# Side-chain replacements in a nanobody against the CSF1 receptor

The target is an Ig-like C2-type domain of the human macrophage colony-stimulating factor 1 receptor (CSF1R): AYLNLSSEQNLIQEVTVGEGLNLKVMVEAYPGLQGFNWTYLGPFSDHQPEPKLANATTKDTYRHTFTLSLPRLKPSEAGRYSFLARNPGGWRALTFELTLR

The starting binder is a 124-residue nanobody (VHH): DVQLVESGGGLVHPGGSLRLSCAASGRTSGLLFMGWFRQAPGKDREFVAAIIVAAGNAYYADSVQGRFTISRDNDKNSVYLQMNSLKPEDTAVYYCAATSRAYAEFVAGDFEYWGRGTQVTVSS

The predicted pose of the binder on its target:
């Protein structure tokens, strides 16, 4: 079994309130994914990302891009976000940190 | 540095329950995941469960899903593993582990800090 998470983005980013941004994770999975999720880790809010702000696109059978959209960043949406995914090879996590300018 | 101290291991009959505890101390503020691994004689350490320190979300190996529950104590820098419906196959040394890595596979190699382990034996 194979599962790899990566991103072309810096995992630590300076971001500006009111601007839009997307967090993107590229996934290679064989066999295919059994589960995945985005989680907000804080510290500025207890709320989790709304489901409608997360999407996935498939490049082929084994490659996917998962995107969490923050279209107009609020101060409470700064902080850390983890993407987690699993297949028969186990769990993998990739964590981003967004710091306000 | 982070120190992890496990407790709660012991001998139990099949179908029984145990609760393991892990107390963390030191520079714990940067930790992303804490969890449990186990090692049976002659085998590699294998992932059991992990929890996101800041958010409390839990993740499990398939072999323990539905039987084990990982949790954390808000005030004590501690993580717990409630093990129910124990089977002889669960017999192992259980290790508390933690990592601060932004990219982490839930395998022993990606966890930076380790306890000394506590023996769990499931036998009739």
């Amino acid at each position: 079994a194979y599962l790899n998470l990566s991103s072309e983005q810096n995992l630590i980013q300076e971001v500006t309130v009111g601007e839009g941004l997307n967090l993107k994770v590229m996934v290679e999975a064989y066999p295919g994914l059994q589960g995945f999720n985005w989680t907000y880790l804080g510290p500025f809010s207890d709320h989790q990302p709304e489901p409608k702000l997360a999407n996935a696109t498939t490049k082929d059978t084994y490659r996917h891009t998962f995107t969490l959209s923050l279209p107009r960043l609020k101060p409470s949406e700064a902080g850390r976000y983890s993407f987690l995914a699993r297949n028969p090879g186990g769990w993998r996590a990739l964590t981003f940190e967004l710091t306000l300018r | 540095d982070v120190q992890l101290v496990e407790s709660g291991g012991g001998l139990v009959h099949p179908g029984g329950s145990l609760r393991l505890s892990c107390a963390a101390s030191g520079r714990t503020s940067g930790l992303l995941f804490m969890g449990w691994f186990r090692q049976a004689p002659g085998k590699d350490r294998e992932f059991v469960a992990a929890i996101i320190v800041a958010a409390g979300n839990a993740y499990y190996a398939d072999s323990v899903q539905g039987r084990f529950t990982i949790s954390r104590d808000n005030d004590k820098n501690s993580v717990y593993l409630q093990m129910n419906s124990l089977k002889p196959e669960d017999t192992a040394v259980y290790y508390c582990a933690a990592t601060s890595r932004a990219y982490a596979e839930f395998v022993a190699g990606d966890f930076e800090y380790w306890g000394r382990g506590t023996q769990v034996t499931v036998s009739s």

The nanobody sits against a β-sheet of the receptor. Its CDR3 runs alongside the target strand from Trp91 to Thr95, pairing backbone to backbone, while CDR1 and CDR2 lie across the sheet near target Thr39, Leu41, Arg80 and Leu84. Residues are numbered sequentially along each chain, without an antibody numbering scheme.

All structures and binding outcomes here are computed, and none comes from an experiment. Each mutant is made from the template, the best design up to that point, and compared with it.

## 1. Y59D

Binder Tyr59, in CDR2, rests against target Leu84 and Trp91. With aspartate in its place, the nanobody is predicted to bind far worse, and the starting design remains the template.

No reliable pose emerges for the mutant. A short, charged side chain is probably a poor substitute for a ring on this hydrophobic patch, since it covers little surface and is costly to strip of water.

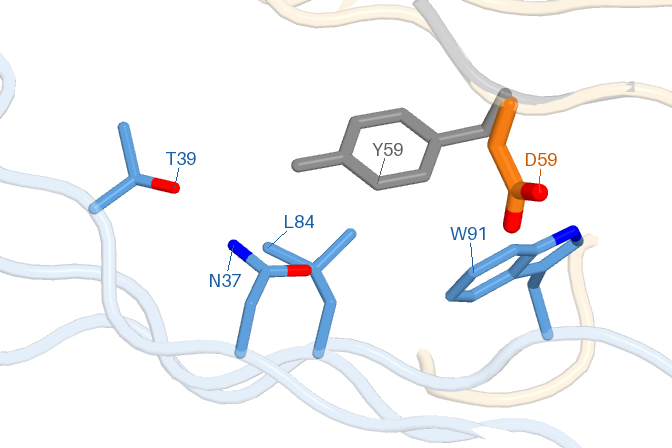
Y59D laid onto the template's pose near target Asn37, Thr39, Leu84 and Trp91, with the old side chain gray, the new one orange and target residues blue. Here and below, any dashes link polar atoms that lie close in one sampled model; the text goes by what most predictions agree on, which may be fewer bonds.

## 2. A54S+E105R

In the binder, CDR2 Ala54 touches target Leu41, and CDR3 Glu105 lies along target Arg92 and forms a salt bridge with it. The modelled interaction gets stronger, and this double mutant becomes the template.

Ser54 now makes a hydrogen bond to the backbone of Leu41, while Arg105 stays against Arg92 without the salt bridge. The new hydrogen bond could help, but this mutant alone cannot divide the credit between the replacements.

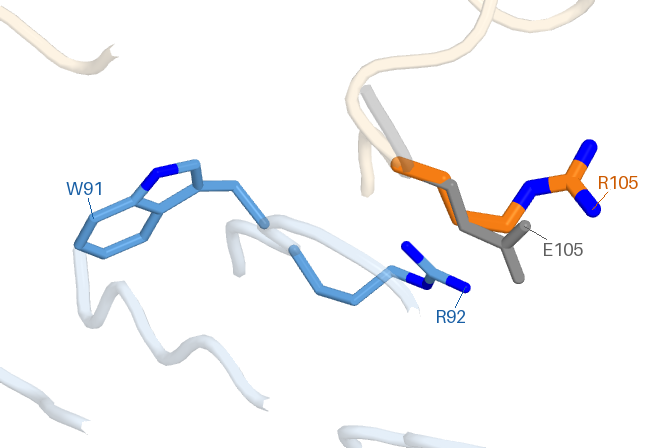
E105R beside target Trp91 and Arg92.

## 3. G30Y

Gly30, in the binder's CDR1, only grazes target Arg80. Predicted binding is essentially unchanged with tyrosine, so the template keeps glycine.

The ring makes no more than the same glancing contact. This position seems to lie at the rim, where extra bulk finds little to engage.

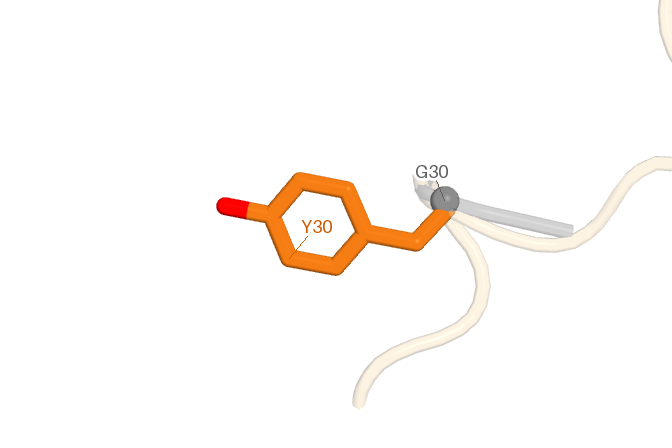
G30Y, with no target residue close enough to be drawn.

## 4. Y103W+R105L

In the current template, binder Tyr103 hydrogen-bonds to target Asn4 and leans on Leu5 and Leu94, while binder Arg105 contacts target Arg92. This pair of replacements makes the modelled interaction much weaker and is dropped.

The complex cannot be placed with confidence. Tryptophan adds bulk and removes a hydroxyl, and leucine removes length and charge; either change, or both, could be responsible.

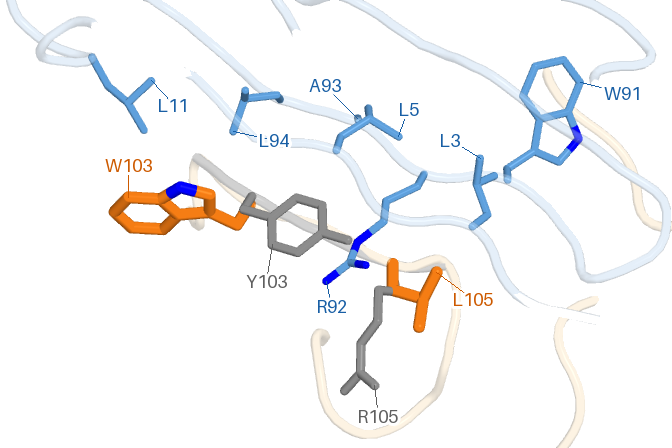
Y103W+R105L near target Leu5, Leu11, Trp91, Arg92 and Leu94.

## 5. Y59W+A104W

Besides covering target Leu84 and Trp91, binder Tyr59 in this template hydrogen-bonds to target Asn37. Binder Ala104 pairs through its backbone with target Ala93. The double tryptophan mutant is predicted to bind far worse and is set aside.

Again there is no trustworthy pose. An indole at 104 might crowd the paired strands, and one at 59 cannot reproduce tyrosine's hydroxyl, but the effects are not separated here.

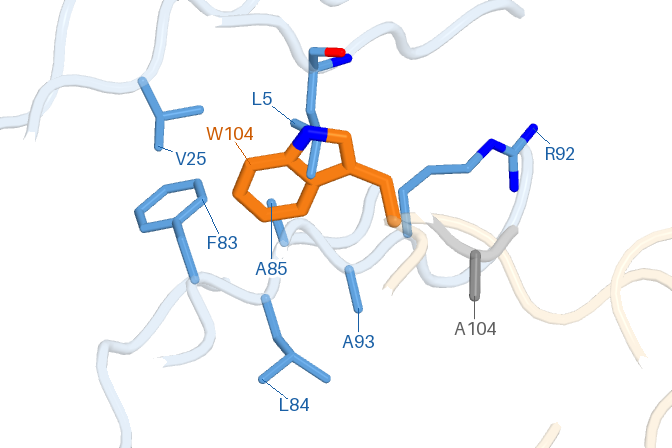
A104W laid onto the template's pose, near target Leu5, Val25, Phe83, Leu84, Arg92 and Ala93.

## 6. Y59G

This replacement removes the binder side chain that spans target Asn37, Leu84 and Trp91. Predicted binding falls sharply, and Tyr59 stays.

The mutant has no well-defined docking position. Since glycine brings neither charge nor bulk, the likely explanation is the loss of tyrosine's own contacts, perhaps compounded by a more flexible backbone.

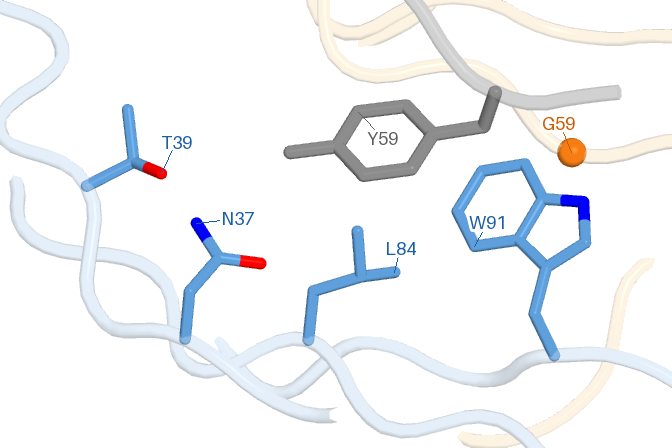
Y59G near target Asn37, Thr39, Leu84 and Trp91.

## 7. A102S

Binder Ala102, in CDR3, meets the target through a main-chain hydrogen bond with Thr95. Serine leaves the modelled interaction about where it was, and the template is unchanged.

The backbone bond persists and the hydroxyl gains no partner. These two small side chains appear interchangeable, presumably because neither does much at the interface.

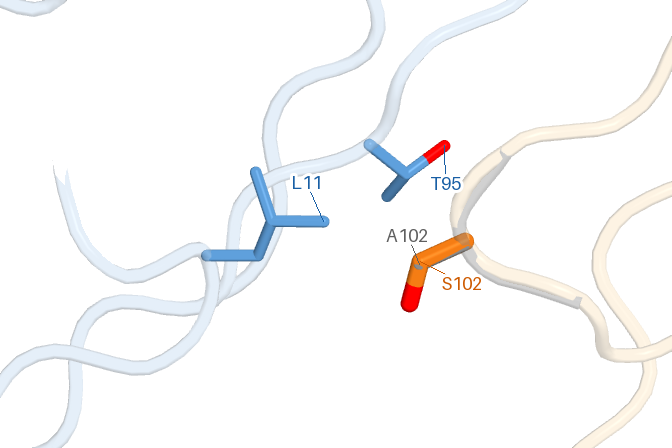
A102S beside target Leu11 and Thr95.

## 8. Y59I

Isoleucine is a branched, nonpolar substitute for binder Tyr59, which contacts target Asn37, Leu84 and Trp91. The mutant is predicted to bind much worse and is not kept.

Ile59 still reaches Leu84 and Trp91, but the hydrogen bond to Asn37 disappears. Its neighbours in the binder also rearrange: Phe33 and Phe106 leave Leu84 as Ile52 moves onto it, and Phe106 shifts toward target Arg92 and Ala93, losing its backbone bond to Trp91. Hydrophobicity alone seems insufficient, and tyrosine's shape may help organize the surrounding cluster.

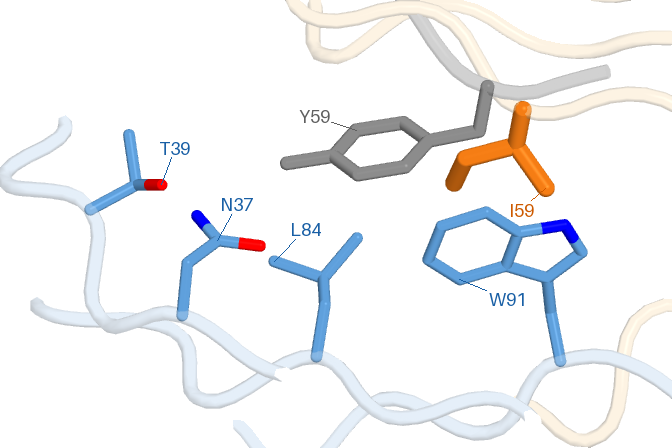
Y59I with target Asn37, Thr39, Leu84 and Trp91.

## 9. R105Y

Binder Arg105 lies against target Arg92. When it becomes tyrosine, the modelled interaction gets much weaker, so arginine is retained.

Tyr105 keeps the Arg92 contact and adds a hydrogen bond to target Asn4. Elsewhere in the binder, Tyr103 moves from target Leu5 to Leu11, and Ser54 settles against target Leu41. These contacts do not readily explain so large a loss.

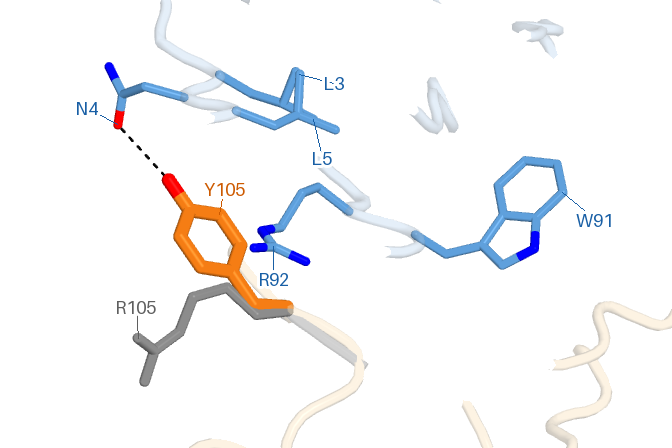
R105Y near target Leu3, Asn4, Leu5, Trp91 and Arg92.

## 10. Y103L

Binder Tyr103 reaches target Asn4 with a hydrogen bond and also touches Leu5 and Leu94. The leucine mutant is predicted to bind far worse and is discarded.

Only the Leu94 contact survives. In this template, leucine apparently gives up the hold on the target's N-terminal segment and offers nothing in exchange.

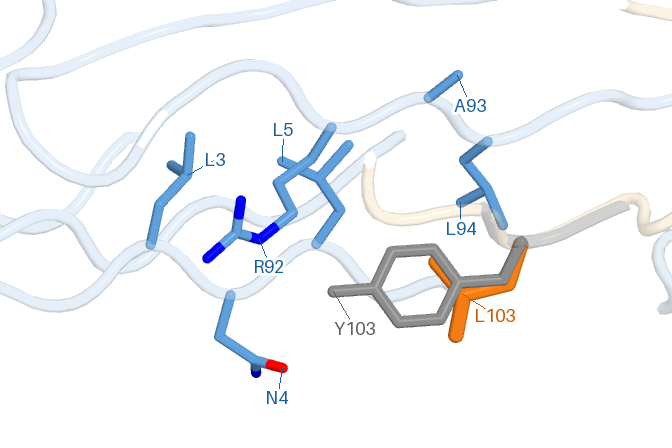
Y103L near target Asn4, Leu5, Arg92, Ala93 and Leu94.

## 11. F33Y

Phe33, in the binder's CDR1, sits on target Leu84 and Ala93. Adding a hydroxyl to its ring greatly weakens the modelled interaction, and the template keeps phenylalanine.

No dependable pose is found. The ring probably occupies a close-fitting, nonpolar space, where a hydroxyl would either clash or be buried without a partner.

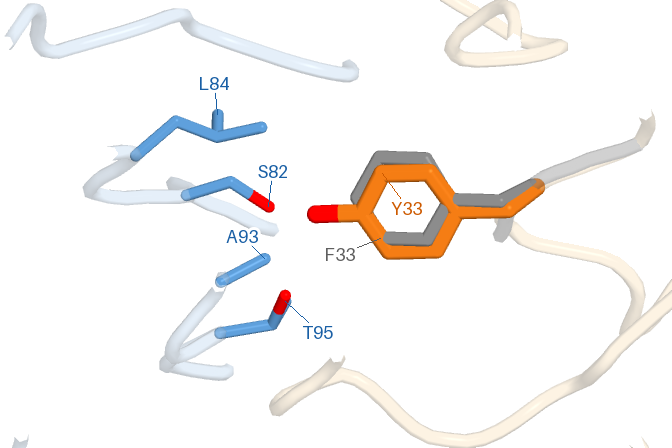
F33Y laid onto the template's pose, near target Ser82, Leu84, Ala93 and Thr95.

## 12. A102F

Binder Ala102 contributes only its backbone bond to target Thr95. With phenylalanine here, the nanobody is predicted to bind better, and A102F joins A54S+E105R in the template.

The backbone bond is preserved, and the ring nestles among target Leu11, Ile12, Arg80, Thr95 and Glu97. It likely fills a hollow that alanine and serine leave empty, lined by the hydrophobic residues and the aliphatic parts of the polar ones.

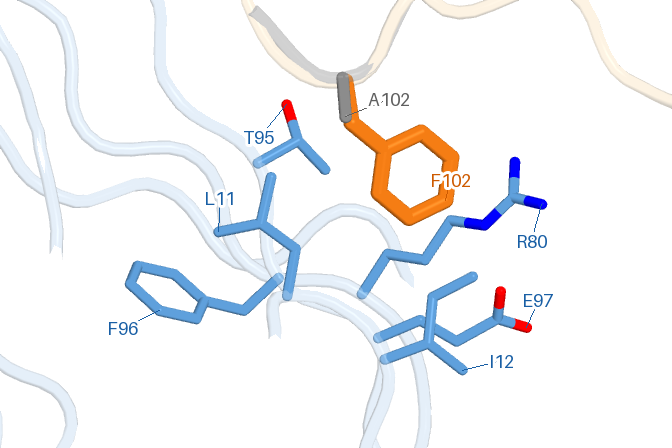
A102F among target Leu11, Ile12, Arg80, Thr95, Phe96 and Glu97.

## 13. R105E

This replacement returns binder Arg105, which contacts target Arg92, to the original glutamate. Predicted binding becomes far worse, and Arg105 stays.

Glu105 lies along Arg92 and restores the salt bridge, so the contacts would suggest the opposite result and do not explain it. Because only one residue changes, this mutant does show that the predictions prefer arginine in this template. It also suggests that E105R contributed to the earlier gain with A54S.

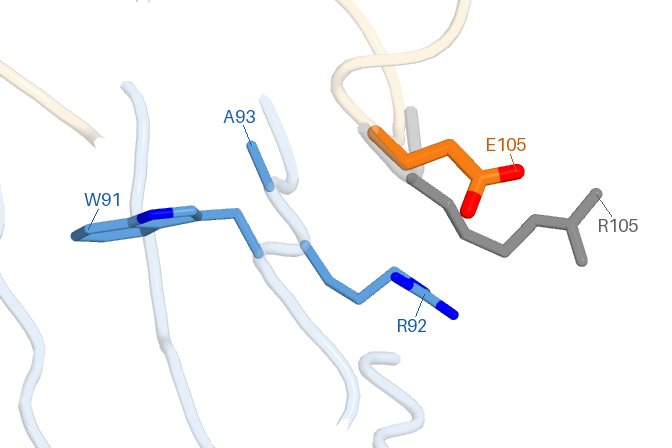
R105E beside target Trp91, Arg92 and Ala93.

## 14. Y103E

With Phe102 next to it, binder Tyr103 now touches only target Leu94, having left Asn4 and Leu5. Glutamate makes the modelled interaction stronger, and this mutant becomes the template.

Glu103 contacts both Leu94 and target Leu11, presumably through its methylene groups, and forms no salt bridge. The contrast with Y103L may reflect the different template: leucine displaced a well-engaged tyrosine, whereas glutamate replaces one that has already lost those extra contacts. Whether the charge itself helps is unclear.

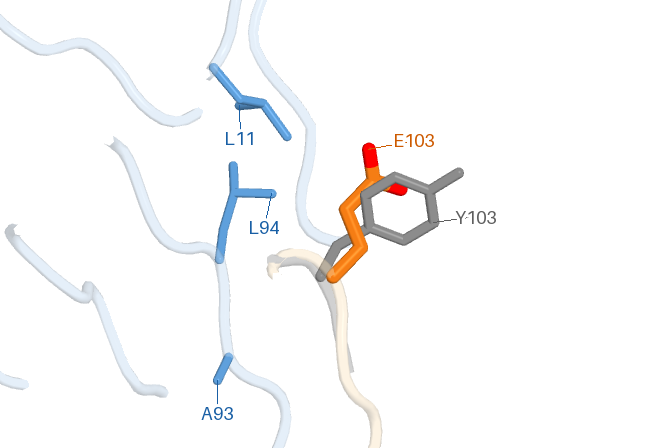
Y103E near target Leu11, Ala93 and Leu94.

## 15. F102S

The ring of binder Phe102 sits among target Leu11, Ile12, Arg80, Thr95 and Glu97. Shrinking it to serine gives a mutant predicted to bind much worse, so phenylalanine remains.

The main-chain bond to Thr95 is all that is left. Together with the near equivalence of alanine and serine, this points to side-chain packing as the source of phenylalanine's advantage.

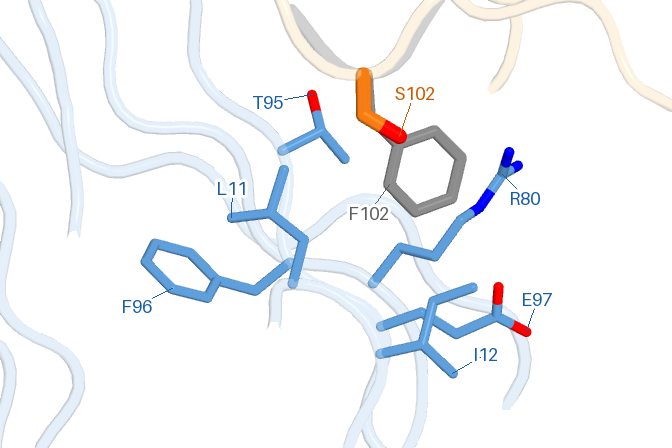
F102S with target Leu11, Ile12, Arg80, Thr95, Phe96 and Glu97.

## 16. Y59N

Binder Tyr59 still hydrogen-bonds to target Asn37 and covers Leu84 and Trp91. With asparagine the modelled interaction gets weaker, and the template stands.

Asn59 retains only Trp91. Binder Phe106 also loses target Leu84, although binder Ser54 gains contact with target Leu41. The small amide probably cannot span the patch as tyrosine does. The penalty is milder than for the earlier replacements at 59, but the template differs, so this need not make asparagine a better substitute.

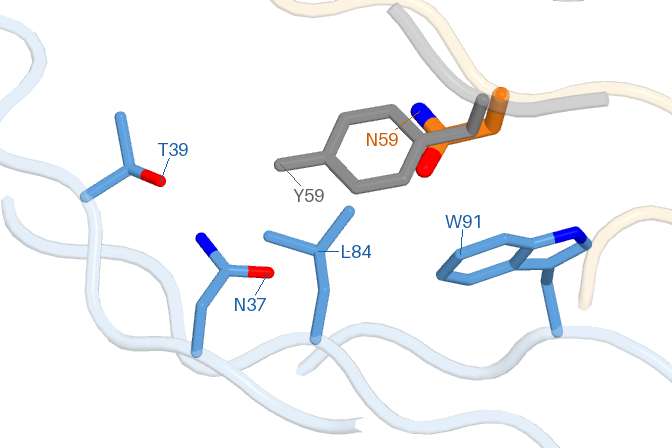
Y59N near target Asn37, Thr39, Leu84 and Trp91.

## 17. F102R+R105D

Binder Phe102 fills the hollow between target Leu11, Ile12, Arg80, Thr95 and Glu97, and binder Arg105 flanks target Arg92. The double mutant is predicted to bind far worse and is not adopted.

Arg102 keeps the backbone bond and the contacts with Leu11, Ile12 and Thr95, loses Arg80, and forms a salt bridge with Glu97. Asp105 contacts Arg92 and forms a salt bridge too. The loss resembles that with R105E, so the acid at 105 may be to blame, but the missing ring could also contribute.

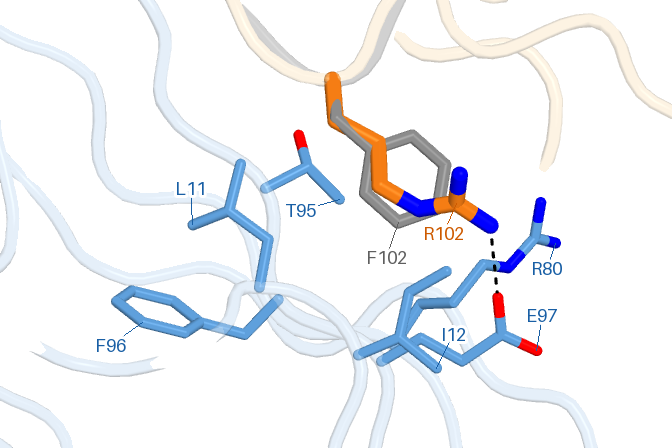
F102R among target Leu11, Ile12, Arg80, Thr95, Phe96 and Glu97.

## The resulting design

The best design is mutant 14, which carries A54S+A102F+Y103E+E105R. It has a confidently modelled interface and is predicted to bind far better than the starting nanobody.

Its sequence is: DVQLVESGGGLVHPGGSLRLSCAASGRTSGLLFMGWFRQAPGKDREFVAAIIVSAGNAYYADSVQGRFTISRDNDKNSVYLQMNSLKPEDTAVYYCAATSRFEARFVAGDFEYWGRGTQVTVSS

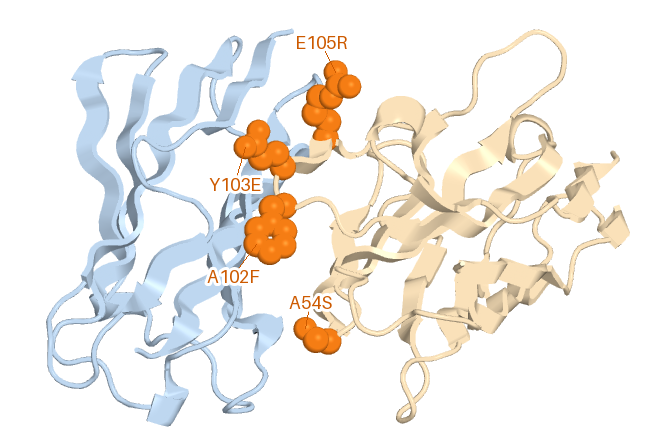
The whole final complex, with the target pale blue, the binder pale orange and the side chains that differ from the start shown as orange spheres.

## What this target wants from a binder

The predictions favor a CDR3 that pairs along the target strand, with the backbones of binder residues 102, 104 and 106 bonded to target Thr95, Ala93 and Trp91. Aromatic side chains anchor this arrangement. Binder position 102 does best with phenylalanine in the hollow by target Leu11 and Ile12. Position 59 favors tyrosine, which covers target Leu84 and Trp91 while reaching Asn37, and position 33 favors phenylalanine over tyrosine beside target Ala93. Binder Phe106 also covers Leu84 and Trp91, though it is never varied.

At binder position 105 the predictions prefer arginine, despite the neighbouring target Arg92. At 103 they prefer glutamate to tyrosine once Phe102 is present. Binder Ser54 supplies a hydrogen bond to the backbone of target Leu41, but its separate value is untested, and tyrosine at 30 makes no appreciable difference.

The predictions argue against small side chains at 59 or 102, isoleucine at 59, a hydroxyl on the ring at 33, and glutamate or tyrosine at 105. Leucine at 103 fares badly in the template where it is tried. Tryptophan at 59, 103 or 104 is suspect, though it appears only in double mutants. Across this site, the predictions favor well-fitted rings around an intact strand pairing, and no mutant that adds a salt bridge improves on its template.